# Reading a minibinder interface on an FMN reductase-like protein

The surface this binder covers is built from a strand, the helices beside it and nearby loops of an NADPH-dependent FMN reductase-like domain-containing protein. The binder is a 70-residue miniprotein. Every structure and effect described here is computed rather than measured.

Target sequence: MRKILGIMGSPRKNGNTHTLISKVFEGAIQQGAETEMVLLSYMNINECDGCHVCWKGEKCNKNDDMNLIYPKIIDSDIVIFGTPVYWYAPTGLMKLLIDRLVFFNSSKNRAKIKGKKGVLVVPFEEEGIDTAELTVKMFEKSLNYLEMPLIEVLLVPGVTKRGEVSERKDIMEKCYNLGKALVN

Starting binder sequence: MTLEERLAEAQERARRSPELRALFNEAFGGIEVIPPSPFSEEQKRRLLEALEAGDDERYFELFKEFFDRL

Backbone model:
């Protein structure tokens, strides 16, 4: 059974990021996938301090909600990263998560994620897609380094209101079809 | 084990239930993963009681109510 993990980096419950990922999930579920969405805004995630304890063993020493997230990444086939654009970058919540992926830099922990696929979903207010350029590049480089190739990027410009994206039937259809394709 | 640890373990077991997955899929488009800590002590106890009873519908109703209040 295909397992798809969504990591929701937006602080807004039921916002555009959540709606986009949920619609991708609907397509995946129709094809028999299991889906889970991790809501970072409700989690205690401390900044990485570079101690490298996780490189000597299999665990991070911070004993926070990353202990919930690491196993879910390891158990998934596909990870969808969802974030709006904040100052040309992902949200601070998402960046906290990304920094903690240093956990997977040891050969032992890297082996647990090598070959998983990444998907990036980015709604944002401005109409120009170049607003997301640096965000996409950051994920592309980071995920390639982790050997979790970024296979799909969904940019959704020109959305501002909470849940507004659900009124965009072309985007909703695109999300649903992406979800179906991820499972096949 | 602490109440939080007990609830977290019970939640992970419950998320494997096809019935509970169906309820979440219909309402949210997938399982919403939130750790126990945002919920009050009383909310945690009520969630755990429903899970220990194997009452997926009750757990889902409580989760939805408490999540909406966050």
């Amino acid at each position: 059974m295909r397992k798809i993990l969504g990591i929701m980096g937006s602080p807004r419950k039921n916002g555009n990021t959540h709606t986009l990922i949920s619609k991708v999930f609907e397509g995946a579920i129709q094809q028999g996938a299991e889906t889970e969405m991790v809501l970072l805004s409700y989690m205690n995630i401390n900044e990485c301090d570079g101690c490298h304890v996780c490189w000597k063993g299999e665990k991070c020493n911070k004993n926070d909600d990353m202990n919930l997230i690491y196993p879910k990444i390891i158990d998934s086939d596909i990870v969808i990263f969802g974030t709006p654009v904040y100052w040309y970058a992902p949200t601070g919540l998402m960046k906290l998560l990304i920094d903690r992926l240093v956990f997977f830099n040891s050969s032992k922990n890297r082996a647990k994620i090598k070959g998983k696929k990444g998907v990036l979903v980015v709604p944002f207010e401005e109409e120009g897609i170049d607003t997301a350029e640096l965000t996409v590049k950051m994920f592309e480089k980071s995920l390639n380094y982790l050997e979790m190739p970024l296979i799909e990027v969904l940019l959704v410009p020109g959305v501002t209101k909470r849940g507004e994206v659900s009124e965009r039937k072309d985007i909703m259809e695109k999300c649903y079809n992406l979800g179906k394709a991820l499972v096949n | 084990m602490t109440l939080e640890e007990r609830l977290a373990e019970a939640q992970e077991r419950a998320r494997r239930s096809p019935e509970l997955r169906a309820l979440f899929n219909e309402a949210f488009g997938g399982i919403e993963v939130i750790p126990p800590s945002p919920f009050s002590e009383e909310q945690k106890r009520r969630l755990l009681e429903a899970l220990e009873a194997g009452d997926d519908e009750r757990y889902f109703e409580l989760f939805k109510e408490f999540f909406d209040r966050l």

At the start, a binder loop pairs its backbone with the target strand around Met37. The binder's first helix reaches target Lys72, its second meets Ser22, Ile29 and Glu34, and its C-terminal end lies by Lys13 and Tyr42. Each round makes one or more swaps in the parent, meaning the best design so far.

## Round 1

Binder Pro38, in a loop, rests against target Tyr42. Does P38Q raise, lower or preserve predicted binding?

Prediction: It raises it, and the variant becomes the parent. Gln38 stays against Tyr42 and hydrogen-bonds to its backbone, which proline cannot do. That bond plausibly outweighs the contacts lost by binder Ile34, Phe67 and Asp68.

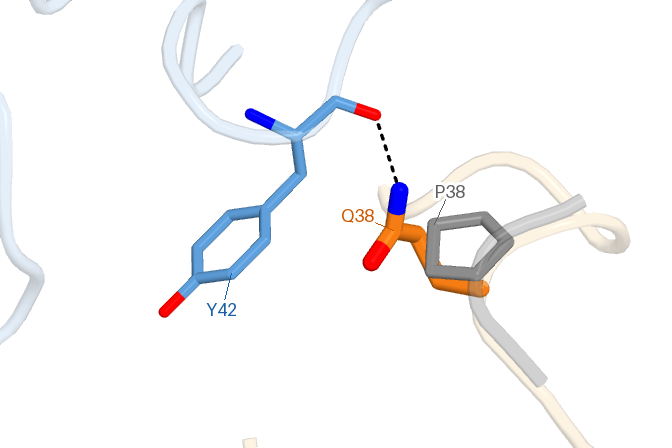
P38Q beside target Tyr42, with the old side chain in gray, the new one in orange and the target in blue. Only one of the repeated predictions is pictured each time, with dashes for its possible hydrogen bonds; only those that persist from model to model count as bonds in the text.

## Round 2

Binder loop residue Ile31 forms backbone hydrogen bonds with target Thr35 and Met37 and leans on Glu36. With I31L, does modelled binding go down?

Prediction: Yes, it drops, so the parent stays. Leu31 makes the same contacts, but binder Arg21 loses its salt bridge to target Glu36. Isoleucine's shape may hold this region in better register.

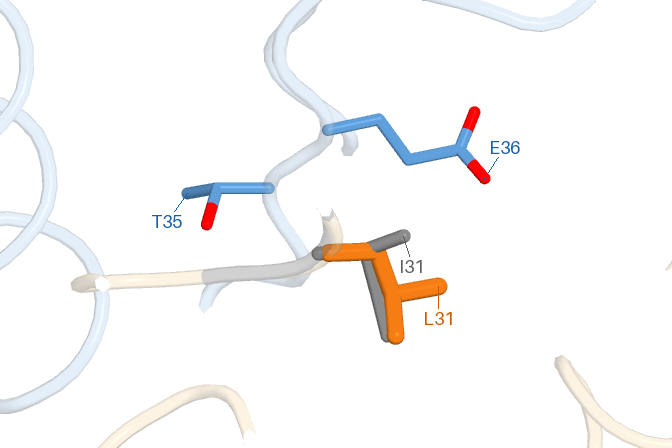
I31L with target Thr35 and Glu36.

## Round 3

Leu70, the binder's last residue, lies against target Tyr42 and hydrogen-bonds through its backbone to Lys13. Would L70Q improve predicted binding?

Prediction: No, it is a setback. Gln70 only grazes those residues, and binder Gly29 and Ile31 lose their bonds to target Thr35. A polar amide probably suits the tyrosine ring less well than leucine does.

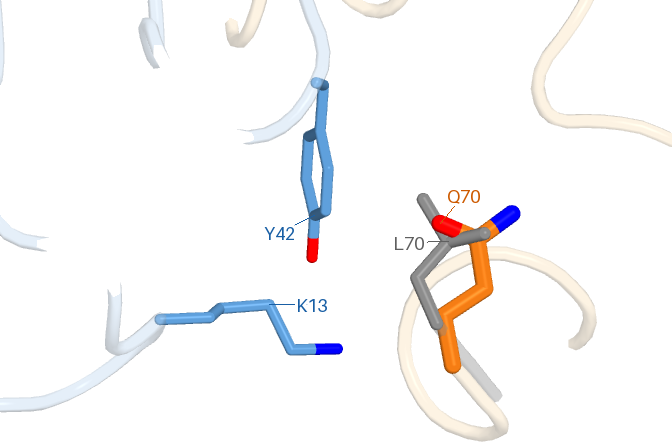
L70Q with target Lys13 and Tyr42.

## Round 4

Binder loop residue Val33 pairs with the backbone of target Met37 and touches Met37, Val38 and Lys72, while Leu70 meets Lys13 and Tyr42. A colleague expects V33I with L70A to bind more poorly than the parent. Does the model agree?

Prediction: Yes, the variant is weaker and is set aside. Ile33 additionally reaches target Glu36 and Leu68, but Ala70 makes no lasting contact, and binder Gly29 loses its bond to target Thr35. Uncovering Tyr42 at position 70 may be the cost, though neither swap is tested alone.

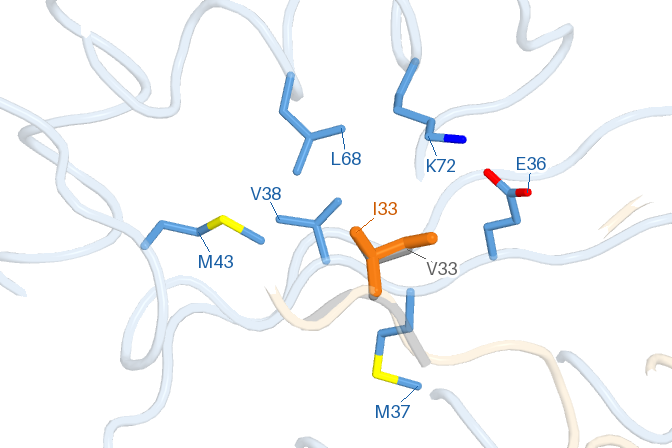
V33I among target Glu36, Met37, Val38, Met43, Leu68 and Lys72.

## Round 5

Binder Asn25, in the second helix, sits against target Ile29, and Leu70 meets Lys13 and Tyr42. Is N25G with L70M expected to bind more tightly or more loosely than the parent?

Prediction: Far more loosely. Met70 keeps leucine's contacts, whereas Gly25 hardly reaches Ile29, and the salt bridge from binder Arg21 to target Glu36 disappears. Glycine removes a side chain and tends to loosen helices, making it the likelier cause, although the swaps are not separated.

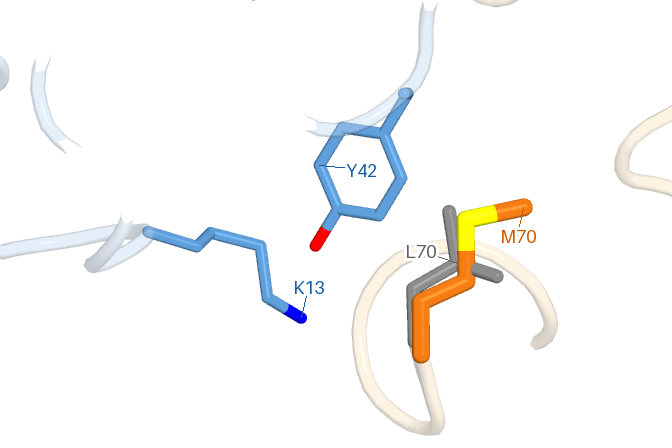
L70M with target Lys13 and Tyr42.

## Round 6

Binder Ile31 pairs with target Thr35 and Met37, its side chain beside the acidic Glu36. Does I31R raise, lower or preserve predicted binding?

Prediction: It lowers it. Arg31 keeps those contacts but forms no salt bridge with Glu36, and binder Arg21 loses its own. Leucine has the same effect, so the loss of isoleucine's shape is a likelier explanation than charge.

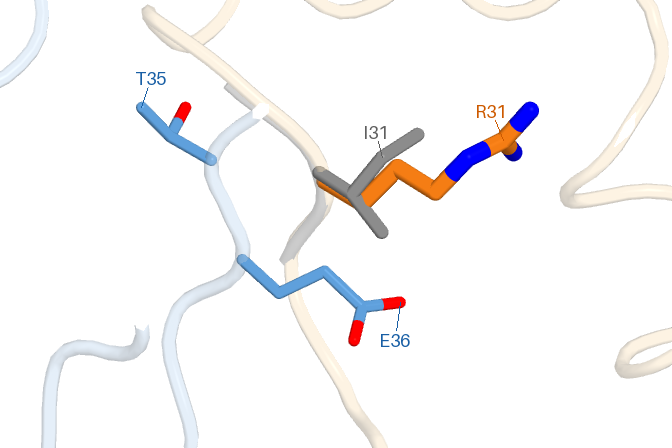
I31R with target Thr35 and Glu36.

## Round 7

Binder Ala27, in the second helix, has no regular partner on the target, and the backbone of loop residue Gly29 bonds to target Thr35. With A27E and G29S, does modelled binding go down?

Prediction: No, it goes up, and both swaps enter the parent. Ser29 keeps the Thr35 bond and nestles against target Ser22, while Glu27 stays clear of the target. The serine may fill a small gap, but an indirect contribution from Glu27 cannot be excluded.

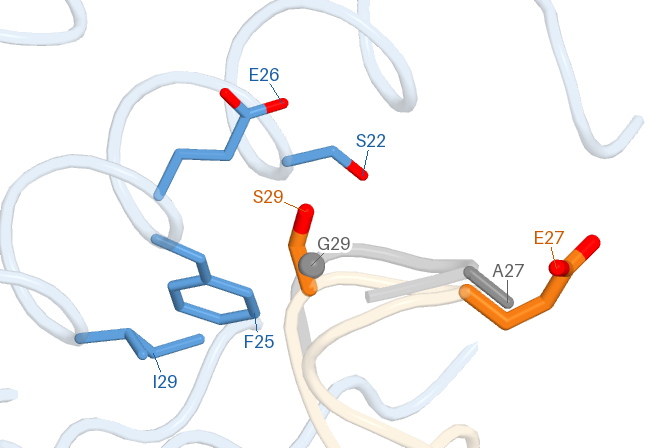
G29S and A27E with target Ser22, Phe25, Glu26 and Ile29.

## Round 8

Binder loop residue Glu32 hydrogen-bonds to target His18, and Phe67, in the fourth helix, rests on Lys13. Would E32D with F67L improve predicted binding?

Prediction: No, it is a large setback. The shorter Asp32 misses His18 and lies against target Leu39, a poor neighbour for a charge. Leu67 bonds to Lys13 through its backbone and touches Tyr42, but binder Leu70 loses its Lys13 bond and Ile31 its contact with target Glu36. Either swap could be responsible.

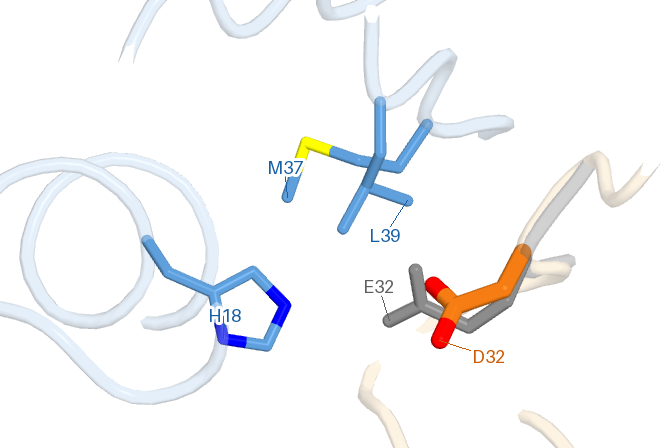
E32D with target His18, Met37 and Leu39.

## Round 9

Binder Arg21, in the second helix, forms salt bridges with target Glu34 and Glu36, while loop residue Ser37 has no consistent contact. A colleague expects R21K with S37I to bind more poorly than the parent. Does the model agree?

Prediction: Yes, far more poorly. The binder cannot be placed reliably, so there are no new contacts to read. Lysine may span the glutamates less well than arginine's broad tip, or isoleucine may distort the loop.

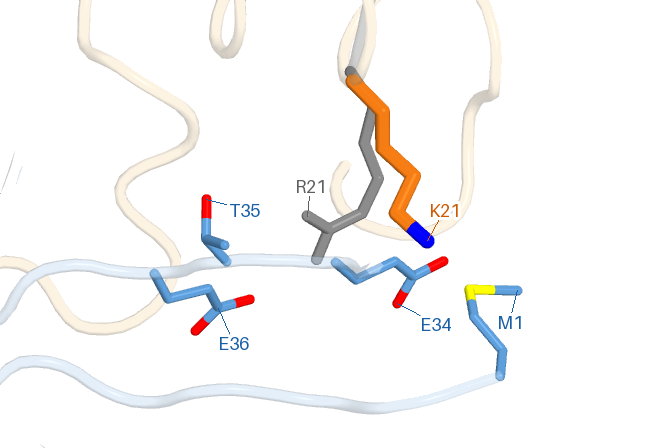
R21K laid onto the parent's pose, with target Met1, Glu34, Thr35 and Glu36.

## Round 10

Binder Ser29 touches target Ser22 and bonds to Thr35, and Leu70 meets Lys13 and Tyr42. Is S29L with L70D expected to bind more tightly or more loosely than the parent?

Prediction: Much more loosely. Leu29 keeps serine's contacts and adds target Glu26. Asp70 trades Lys13 and Tyr42 for a hydrogen bond to target Asn14 and a salt bridge with Arg162. These polar links may be poor compensation for leaving the tyrosine, though Leu29 could share the blame.

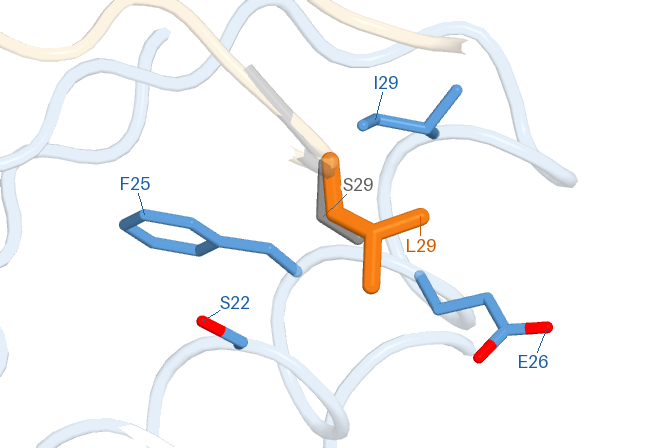
S29L with target Ser22, Phe25, Glu26 and Ile29.

## Round 11

Binder Ser37 makes no persistent target contact, and Phe67 rests on target Lys13. Does S37Y with F67W raise, lower or preserve predicted binding?

Prediction: It lowers it sharply, and no trustworthy arrangement of the complex emerges. Both swaps add bulk, which might crowd the interface or the binder's own fold, but no contacts are available to show which.

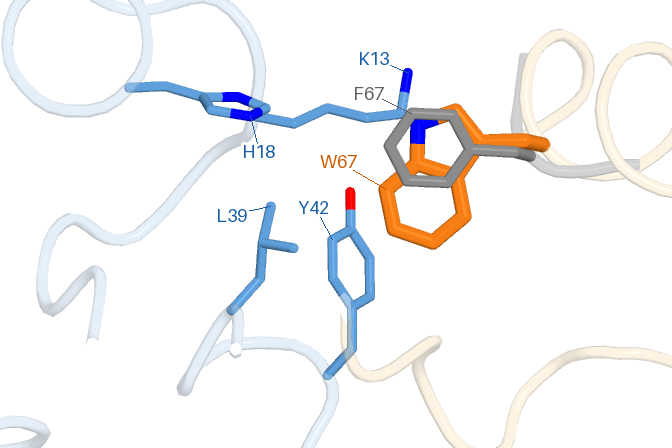
F67W laid onto the parent's pose, with target Lys13, His18, Leu39 and Tyr42.

## Round 12

Binder Ile31 pairs with target Thr35 and Met37 and touches Glu36, while Phe67 rests on Lys13. With I31V and F67L, does modelled binding go down?

Prediction: Yes, it drops steeply. Val31 keeps isoleucine's contacts. As in round 8, Leu67 bonds to Lys13 and touches Tyr42, while binder Leu70 loses its Lys13 bond. The repetition casts suspicion on F67L, although it is never tested alone and other swaps at position 31 also cost something.

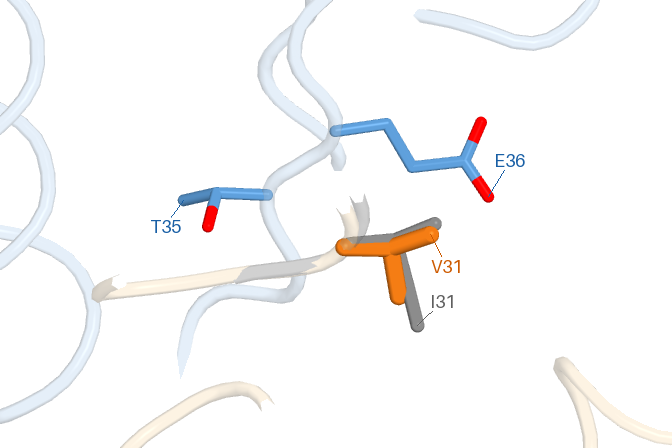
I31V with target Thr35 and Glu36.

## Round 13

Binder Ser29 meets target Ser22 and Thr35, and Glu32 hydrogen-bonds to His18. Would S29H with E32L improve predicted binding?

Prediction: No, it is a lateral change, and the parent stays. His29 keeps serine's contacts and adds target Glu26, while Leu32 gives up His18 and just brushes Met37 and Leu39. The His18 bond seems dispensable, unless a gain at position 29 masks its loss.

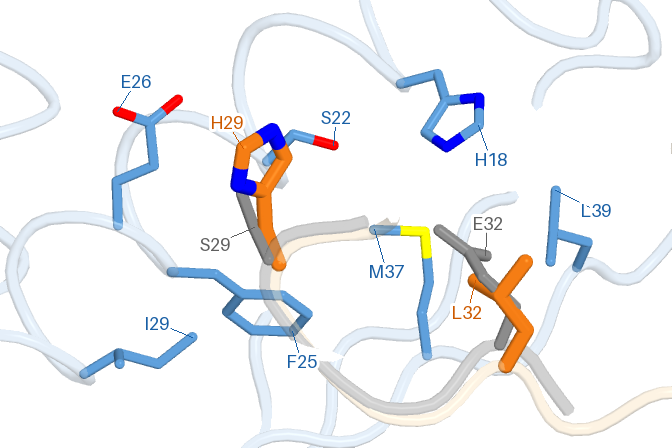
S29H and E32L with target His18, Ser22, Phe25, Glu26, Ile29, Met37 and Leu39.

## Round 14

Binder Ser29 lies by target Ser22 and Thr35, and Ile31 runs along Thr35, Glu36 and Met37. A colleague expects S29K with I31R to bind more poorly than the parent. Does the model agree?

Prediction: Yes, by a wide margin, with no dependable placement of the binder. I31R is already unfavorable alone, and another long, positive side chain nearby may further unsettle the loop.

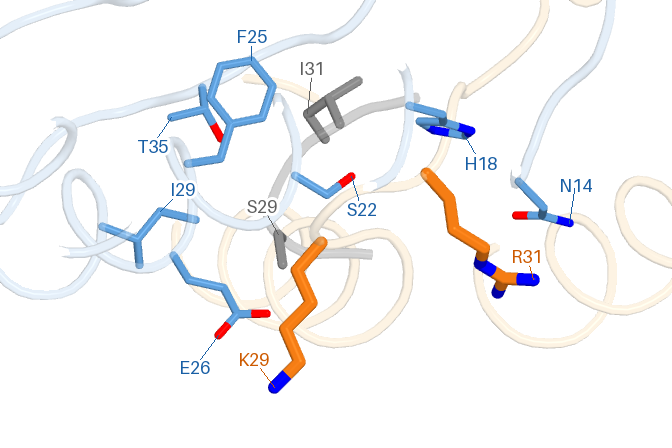
I31R and S29K laid onto the parent's pose, with target residues including Ser22, Glu26 and Thr35.

## Round 15

Binder Ala8, in the first helix, has no stable target contact, and Glu32 hydrogen-bonds to target His18. Is A8L with E32I expected to bind more tightly or more loosely than the parent?

Prediction: More tightly, and both swaps are carried forward. Leu8 reaches target Leu68, as binder Pro35 now does, and Ile32 settles against target Leu39. Binder Ser29 also gains a hydrogen bond to the backbone of target Ser22. Added nonpolar contact is a plausible reason, but the credit cannot be divided between the swaps.

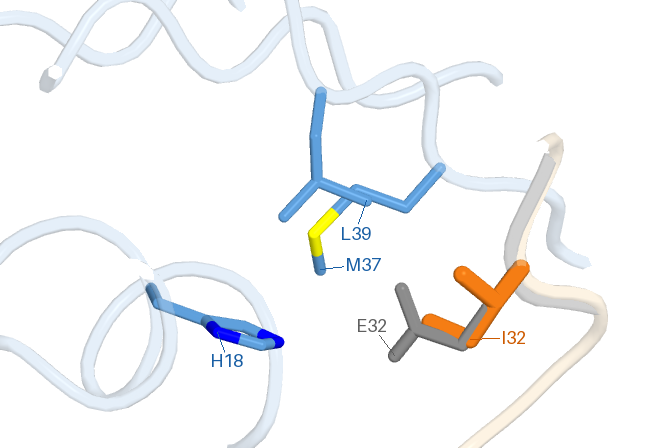
E32I with target His18, Met37 and Leu39.

## Round 16

Binder Leu70 lies against target Tyr42 and bonds through its backbone to Lys13. Does L70F raise, lower or preserve predicted binding?

Prediction: It roughly preserves it, so the parent stays. Phe70 keeps Tyr42 but loses the Lys13 bond, and target Leu68 now touches binder Val33 instead of Leu8 and Pro35. Nonpolar contact with the tyrosine may therefore matter more than the bond.

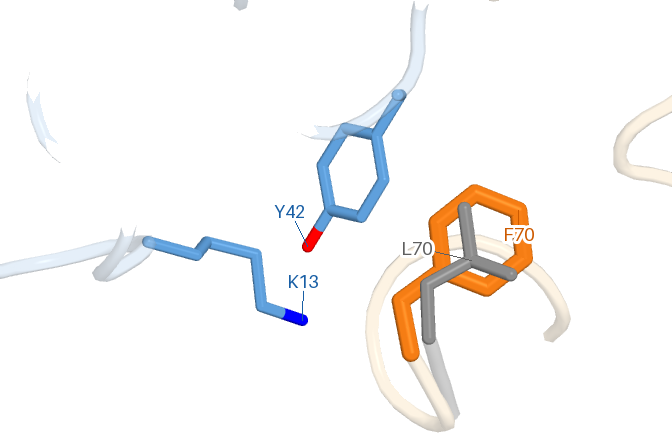
L70F with target Lys13 and Tyr42.

## What this target wants

The best design comes from round 15 and carries A8L, A27E, G29S, E32I and P38Q. Its interface is modelled with confidence, and it is predicted to bind far better than the start.

Final binder sequence: MTLEERLLEAQERARRSPELRALFNEEFSGIIVIPPSQFSEEQKRRLLEALEAGDDERYFELFKEFFDRL

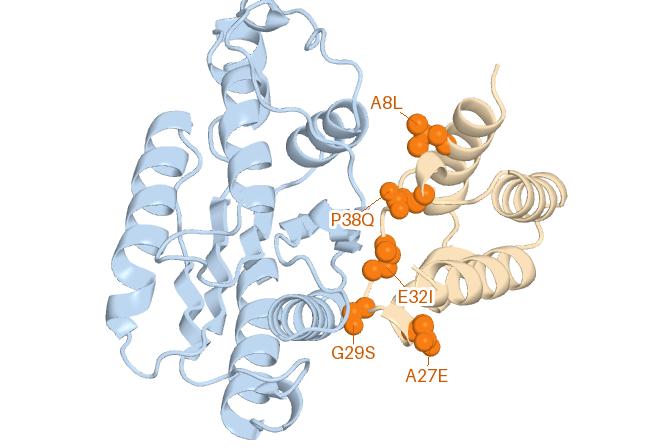
The final complex, with the target in pale blue, the binder in pale orange and the side chains that differ from the start as orange spheres.

The predictions favor a binder loop that pairs its backbone with target Thr35 and Met37, with isoleucine at position 31 and valine at 33. Around it, the best design places small, polar Ser29 by target Ser22, nonpolar Ile32 on Leu39, and Leu8 and Pro35 on Leu68. Binder Asn25 covers target Ile29, while Arg21 complements Glu34 and Glu36, and Glu12 complements Lys72.

At target Tyr42, the predictions favor a hydrogen-bond donor such as glutamine at binder position 38 and a sizeable nonpolar side chain, leucine or phenylalanine, at 70. Phe67 is best left beside target Lys13.

The clearest swaps to avoid are leucine or arginine at 31 and glutamine at 70, each unfavorable alone. Glycine at 25, lysine at 21 or 29, leucine at 29, aspartate at 32, bulk at 37, replacements for Phe67, and alanine or aspartate at 70 also appear in weaker predicted binders, but only alongside other swaps, so those warnings are less certain.